Side-chain replacements in a nanobody directed at a ubiquitin-like domain

The target was a ubiquitin-like domain-containing protein from Erythranthe guttata.

Target sequence: MAAAGAQRVKEEKSEIIILNIQYNETGGQKYSFSTFTDVPLKEIFRKFCNNQDLIYGSIRFMIDGDRIRETQTPRDLKLEDGDLIDAFNDQIGGGCW

Starting nanobody, numbered sequentially along the chain: EVQLVESGGGLVQPGGSLRLSCAASGVTFSFNIMGWFRQAPGKGREFVATHLILIDGSRTNYADSVKGRFTISRDNAGNSVYLQMNSLRAEDTAVYYCLFNRDIIRTNEDSYGYWGQGTQVTVSS

Co-folded model of the target and the binder:
Amino acid sequence: MAAAGAQRVKEEKSEIIILNIQYNETGGQKYSFSTFTDVPLKEIFRKFCNNQDLIYGSIRFMIDGDRIRETQTPRDLKLEDGDLIDAFNDQIGGGCW
Amino acid sequence: EVQLVESGGGLVQPGGSLRLSCAASGVTFSFNIMGWFRQAPGKGREFVATHLILIDGSRTNYADSVKGRFTISRDNAGNSVYLQMNSLRAEDTAVYYCLFNRDIIRTNEDSYGYWGQGTQVTVSS
């Protein structure tokens, strides 16, 4: 598959990707974001928090049970179009700033 | 209703230039991505150029085949995107489509993006 993938000319270039964020405080409402595979995920995380009137540092973002670091990109995590990122309130007892 | 209209296509000789425009009407929301794609006869749509608005700026991306010849720009006030195409080649012959993607949507309420109807660019001697 990797050789066939190289033939599809999916190189290291920026590509549009649609990612979903699901926030448990809104009853599981999903929000969709258009971004690029080489743009750090903090871009859509900050947009999400701004849209929801949340403090960016107060939310943890998770995929497959693992916390996403804000500097990681969709390419770093091998995300695919339509993938779901879970957003949770970070509990105040653990949220030393 | 959102409508995207491309313009500026036409017939041009190799080495010539064209400027494409695409404008969105009927919208009260913003777009974070504006871009151009093209489709040659018998092929799928291929990426040409995009402009992405970031919280702290913007970035542009180009297909390797057009880098240095094409320039994407946008009108921040008017929901319009442009593609300046210089040094045109026969291989650039295609229908060019604009794509506008919304910044953020609630899933299942709105479309992610909108396509224009296409404008023909023909590069021929």

All structures and binding effects described here were predicted by computation, and none was measured.

Trial 1. I33L changed a CDR1 residue of the starting design, the first reference, that lay against target Ile16, Ser34, Thr35 and Phe36. The replacement was predicted to be very harmful. No reliable binding pose emerged. Since leucine is similarly hydrophobic, this patch probably depended on the β-branched shape of isoleucine.

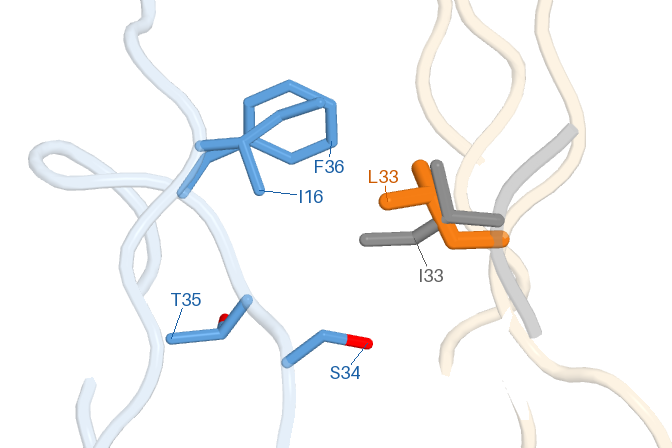
I33L beside target Ile16, Ser34, Thr35 and Phe36, with the old side chain gray, the new one orange and target residues blue. Dashes in these pictures mark polar contacts in a single prediction; the text goes by what most predictions agree on, which may be fewer bonds.

Trial 2. I33L+I55S+R106K combined that replacement with changes at binder Ile55, which touched target Glu43, Arg46 and Lys47, and binder Arg106, which touched target Gln29 and Tyr31. The set was predicted to be harmful. The pose was again uncertain, plausibly because of Leu33, so contacts could not explain why the penalty was milder.

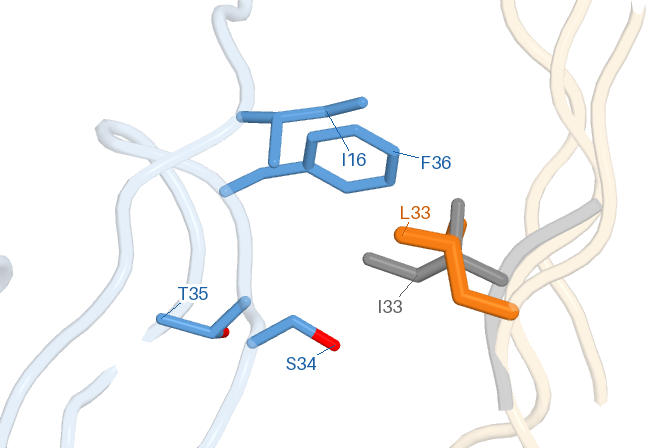
I33L with target Ile16, Ser34, Thr35 and Phe36.

Trial 3. In I53E+I55L+Y112F, the two old isoleucines had hydrogen-bonded through their backbones to target Lys47 and Glu43, respectively, and the tyrosine had rested on target Ile18 and Ser32. Predicted to be helpful, the combination became the reference. Both backbone bonds survived, and binder Phe112 also reached target Phe33 and Ser34. Losing the hydroxyl may have let the ring settle along that strand, although no replacement was tested alone.

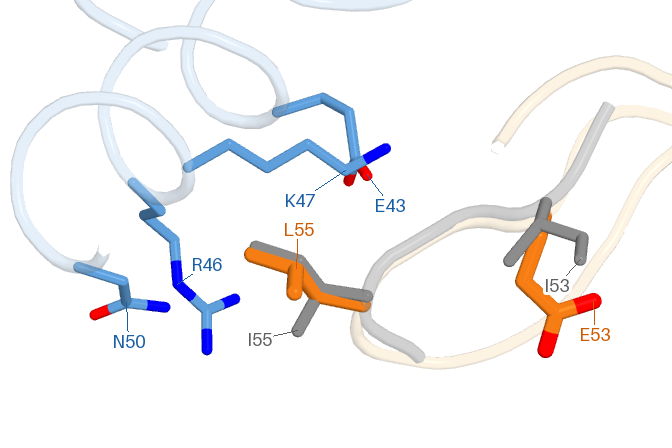
I55L and I53E near target Glu43, Arg46, Lys47 and Asn50.

Trial 4. L52F+T107D altered binder Leu52, which contacted target Phe36, and binder Thr107, which hydrogen-bonded to target Lys30 and Ser32. The pair was predicted to be strongly harmful. The phenylalanine added a contact with target Thr35, while the aspartate bonded to target Gln29 but kept only the main-chain link to Lys30 from threonine's network. Either those lost bonds or the bulkier ring could have been responsible.

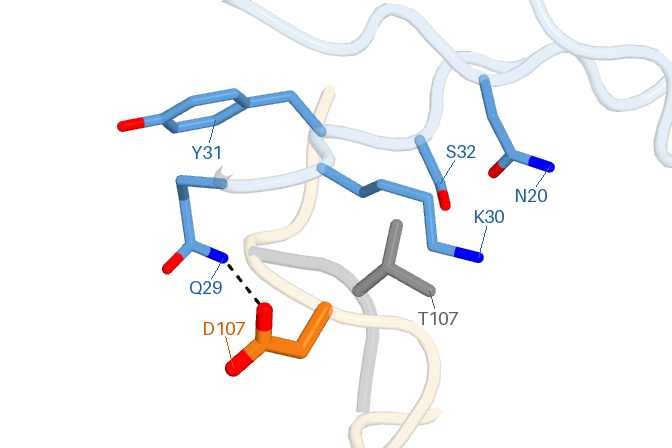
T107D beside target Asn20 and Gln29 through Ser32.

Trial 5. R106E reversed the charge of a CDR3 residue lying on target Gln29 and Tyr31. The predicted effect was very harmful, and the nanobody could not be placed with confidence. Arginine's long, cationic side chain probably suited the tyrosine ring better than a shorter, acidic one.

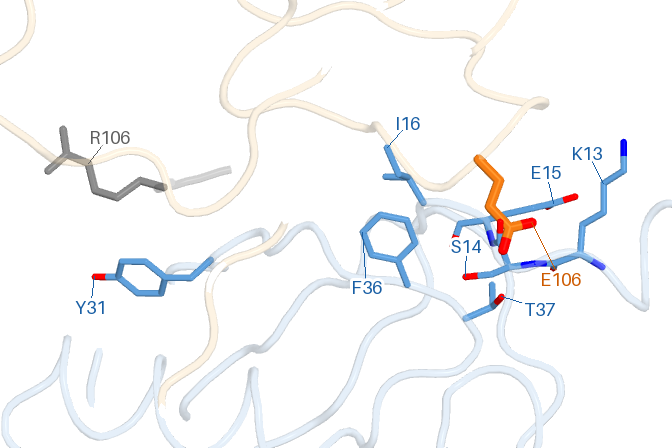
R106E overlaid on the reference pose, with target residues including Glu15, Ile16, Tyr31 and Phe36.

Trial 6. I33L+L54V+T107S changed binder residues that touched, in turn, the target's Ile16 and Phe36 patch, its Glu43, and its Lys30 and Ser32. Together they were predicted to be severely harmful. No dependable pose was found. Leu33 had done as much alone, so little could be inferred about the other two replacements.

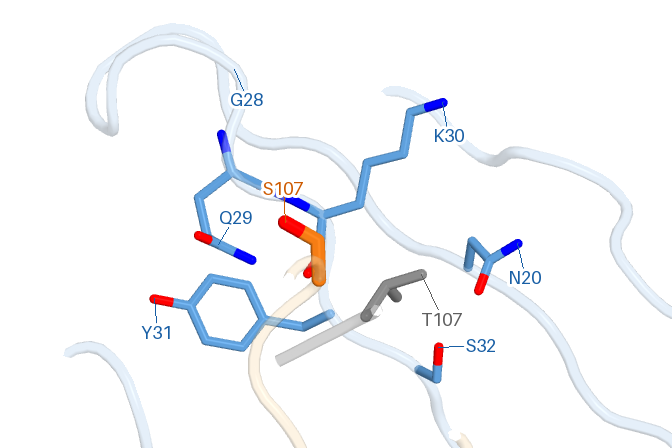
T107S overlaid on the reference pose, near target Asn20 and Gly28 through Ser32.

Trial 7. R102M replaced a CDR3 arginine that only grazed target Ser34. It was predicted to be harmless but brought no gain, and the reference was kept. The pose shifted, adding a salt bridge from binder Asp56 to target Arg46 and removing the backbone bond from binder Leu55 to target Glu43. The arginine's charge appeared dispensable.

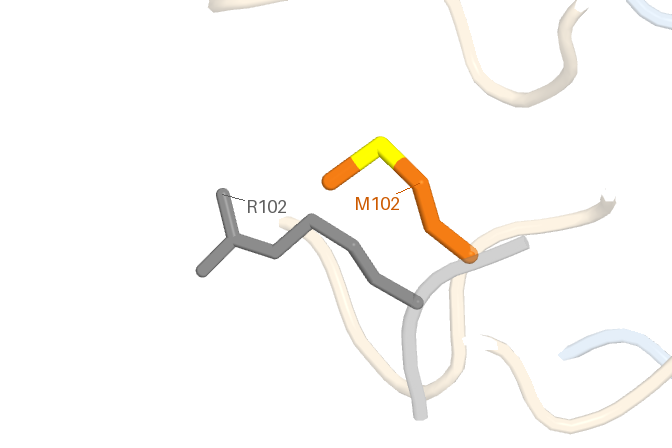
R102M, with no target residue near enough to be drawn.

Trial 8. I105V shortened a CDR3 residue that met target Ser32 through both packing and a main-chain hydrogen bond. This was predicted to be helpful and was carried forward. Valine kept only the hydrogen bond, while binder Thr50, Asp56 and Arg59 gained contacts with target Ile16, Arg46 and Phe36, respectively. The smaller side chain may have allowed closer seating elsewhere.

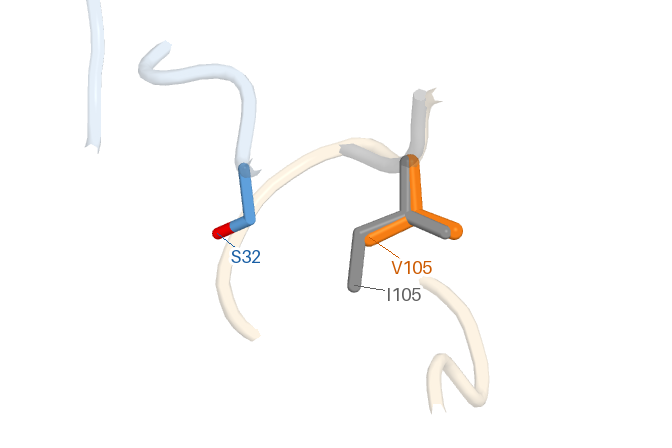
I105V beside target Ser32.

Trial 9. R102S returned to the binder arginine at the fringe of target Ser34. Serine was predicted to be very harmful. It too scarcely reached the target, but binder Thr50 lost target Ile16 and binder Leu55 lost target Glu43. Local contacts did not explain the result. Since methionine had been tolerated, a long side chain may have supported the shape of CDR3.

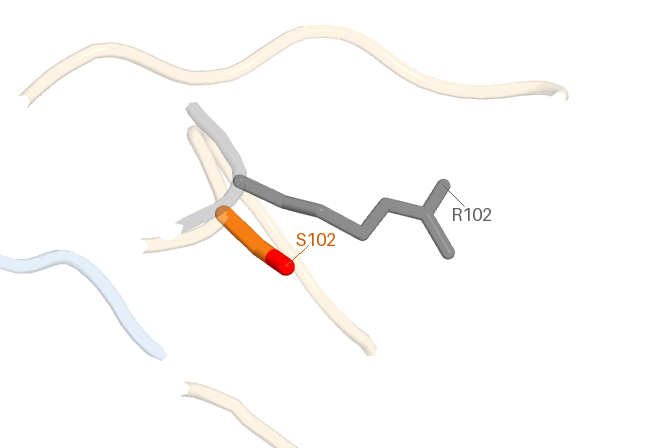
R102S, with no target residue within drawing distance.

Trial 10. N101L+F112L+G113S replaced an asparagine hydrogen-bonded to target Ser34, a ring spanning target Ile18 and Ser32 through Ser34, and a glycine without lasting contact. The combination was predicted to be harmful. Binder Leu101 touched target Ile16 and Ser34, and binder Leu112 reached only Ile18. Target Ser34 lost its hydrogen bonds from binder positions 101 and 32, so poorer polar pairing and reduced coverage may both have contributed.

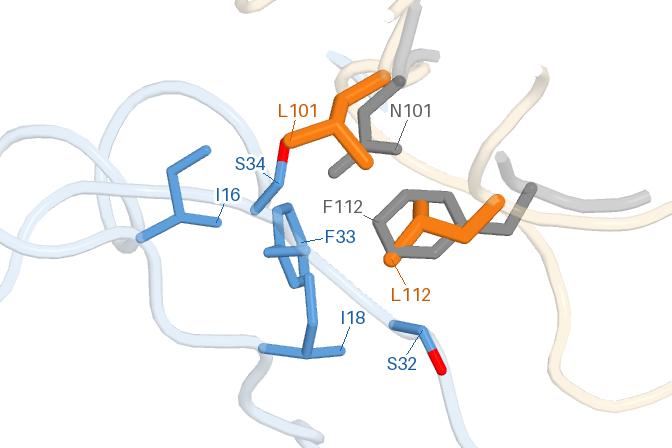
F112L and N101L with target Ile16, Ile18 and Ser32 through Ser34.

Trial 11. E53R+L54E+E109L changed a binder leucine resting on target Glu43 and two binder glutamates, Glu53 skirting target Glu43 and Lys47, and Glu109 skirting target Gln29. The result was predicted to be highly harmful. No trustworthy pose remained. Repulsion of the new glutamate by target Glu43, or of the new arginine by target Lys47, was a possible cause.

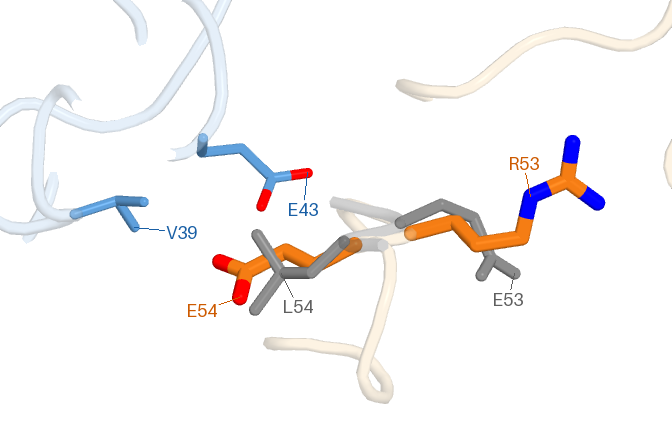
L54E and E53R overlaid on the reference pose, near target Val39 and Glu43.

Trial 12. D103T+T107Q replaced an aspartate salt-bridged to target Lys47 and the threonine bonded to the backbone of target Lys30, Tyr31 and Ser32. These replacements were predicted to be very harmful. Binder Thr103 traded the salt bridge for a main-chain bond to target Ser34. Binder Gln107 bonded to target Asn20 and Ser32 but kept only one backbone link, to Lys30. The new bonds apparently did not make up for those lost.

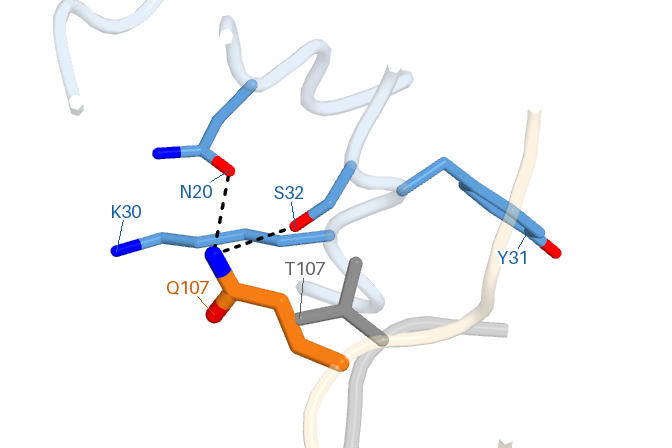
T107Q with target Asn20, Lys30, Tyr31 and Ser32.

Trial 13. N32T+T50A altered binder Asn32, hydrogen-bonded to target Ser34, and binder Thr50, seated against target Ile16 and Phe36. The pair was predicted to be helpful and entered the reference. The new threonine bonded to target Lys47, and the alanine kept both hydrophobic contacts. Binder Phe47 now reached target Glu15 and Ile16, and binder Leu52 reached target Val39. A smaller, nonpolar residue at position 50 may have let its neighbors approach, though the two effects were not separated.

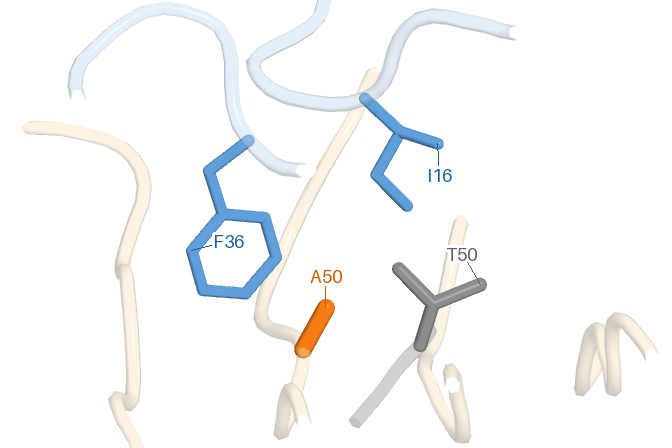
T50A against target Ile16 and Phe36.

Trial 14. E53I+R59G+T107I replaced a glutamate whose backbone bonded to target Lys47, an arginine lying across target Phe36 and Val39, and the threonine bonded to target Asn20 and Lys30 through Ser32. A strongly harmful effect was predicted. Binder Ile53 kept its bond, but Gly59 hardly met the target, and Ile107 retained only packing and a main-chain bond with target Lys30. Loss of the arginine's packing or the threonine's hydroxyl was the likely cause.

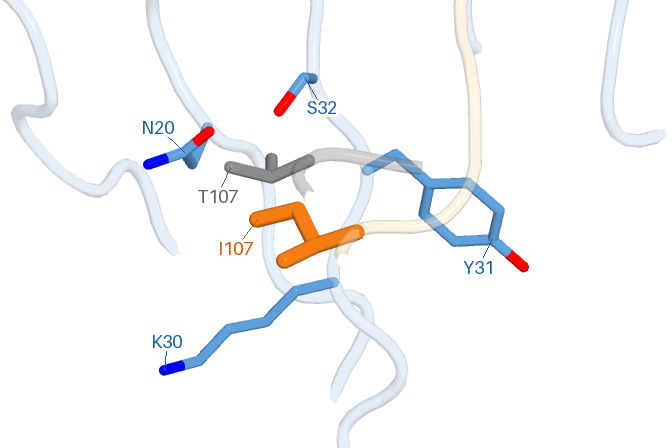
T107I with target Asn20, Lys30, Tyr31 and Ser32.

Trial 15. E53S+I104Y changed the same glutamate and binder Ile104, which sat among target Tyr31, Lys47 and Phe48. The variant was predicted to be harmful. Serine preserved the backbone bond, and tyrosine touched target Tyr31, Phe33 and Asn51 and bonded to Gln52. However, binder Thr107 lost several hydrogen bonds, suggesting that the larger ring had displaced the loop.

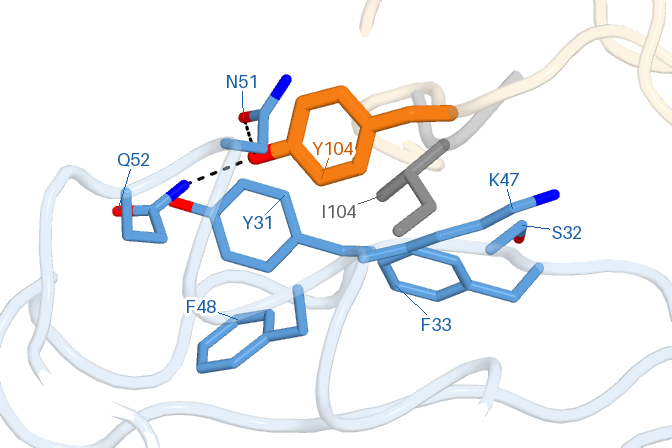
I104Y among target residues including Tyr31, Phe33, Phe48, Asn51 and Gln52.

Trial 16. D56Q+V105F+F112W replaced the aspartate paired with target Arg46, the valine bonded to target Ser32 and the phenylalanine covering target Ile18 and Ser32 through Ser34. This set was predicted to be very harmful. In a shifted pose, the salt bridge and the valine's main-chain bond disappeared, and the tryptophan touched target Ile18 and Gly82. Extra bulk probably disturbed the strand pairing, although the lost charge may also have mattered.

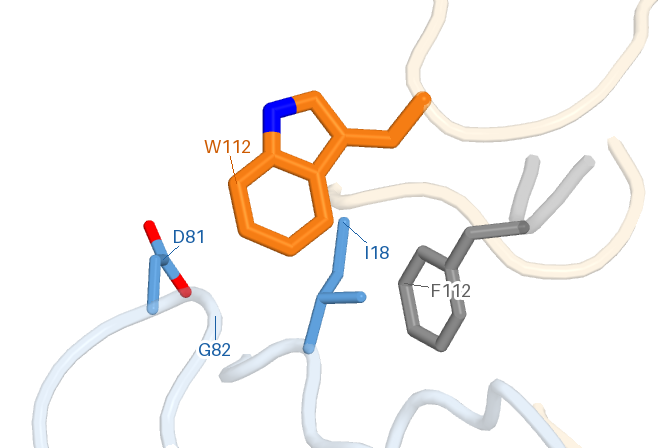
F112W near target Ile18, Asp81 and Gly82, with the reference binder overlaid on the new pose.

Trial 17. T32N+E53I+D56E changed two binder residues hydrogen-bonded to target Lys47 and the aspartate paired with target Arg46. The combination was predicted to be harmless, with no clear benefit, and was not adopted. Binder Asn32 bonded to the backbone of target Ser34, while binder Ile53 kept the backbone bond and Glu56 the salt bridge. These positions appeared tolerant, although opposing effects could have cancelled.

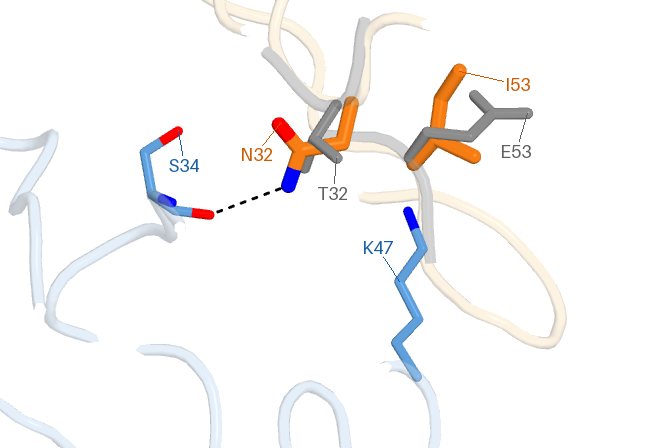
T32N and E53I with target Ser34 and Lys47.

The best design came from trial 13 and carried N32T+T50A+I53E+I55L+I105V+Y112F. It was predicted to be far better than the start, with a confidently modelled interface.

Final nanobody: EVQLVESGGGLVQPGGSLRLSCAASGVTFSFTIMGWFRQAPGKGREFVAAHLELLDGSRTNYADSVKGRFTISRDNAGNSVYLQMNSLRAEDTAVYYCLFNRDIVRTNEDSFGYWGQGTQVTVSS

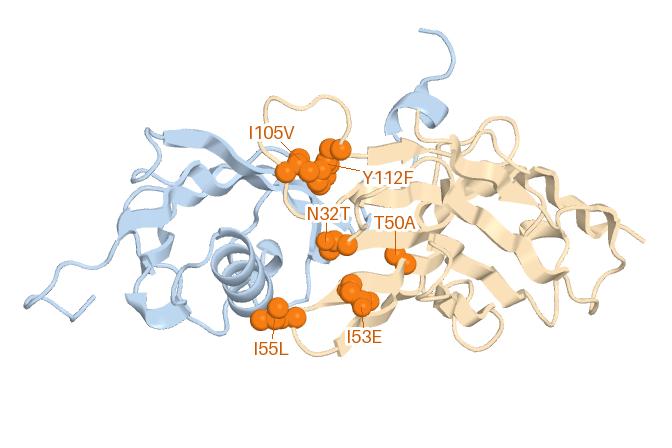
The final complex, with the target pale blue, the binder pale orange and side chains that differ from the start as orange spheres.

Overall, the predictions favored a CDR3 paired with the target strand from Gln29 to Ser34. On the binder, this meant a compact Val105, a long, cationic Arg106 and a long side chain at position 102. Combined replacements also pointed, less firmly, to a hydrogen-bonding Asn101, an acidic Asp103 facing target Lys47, an aliphatic Ile104, the hydroxyl of Thr107 and the phenyl ring of Phe112.

Against the target's hydrophobic Ile16, Phe36 and Val39, the favored binder presented a β-branched Ile33, a small Ala50, Leu52 and the long chain of Arg59. Along the target helix it placed Leu54, Leu55 and an acid at position 56 opposite target Arg46, while binder positions 32 and 53 appeared more permissive.

The predictions argued most directly against leucine at binder position 33, serine at 102 and glutamate at 106. More tentatively, they disfavored larger rings at 104, 105 and 112, and the loss of threonine at 107.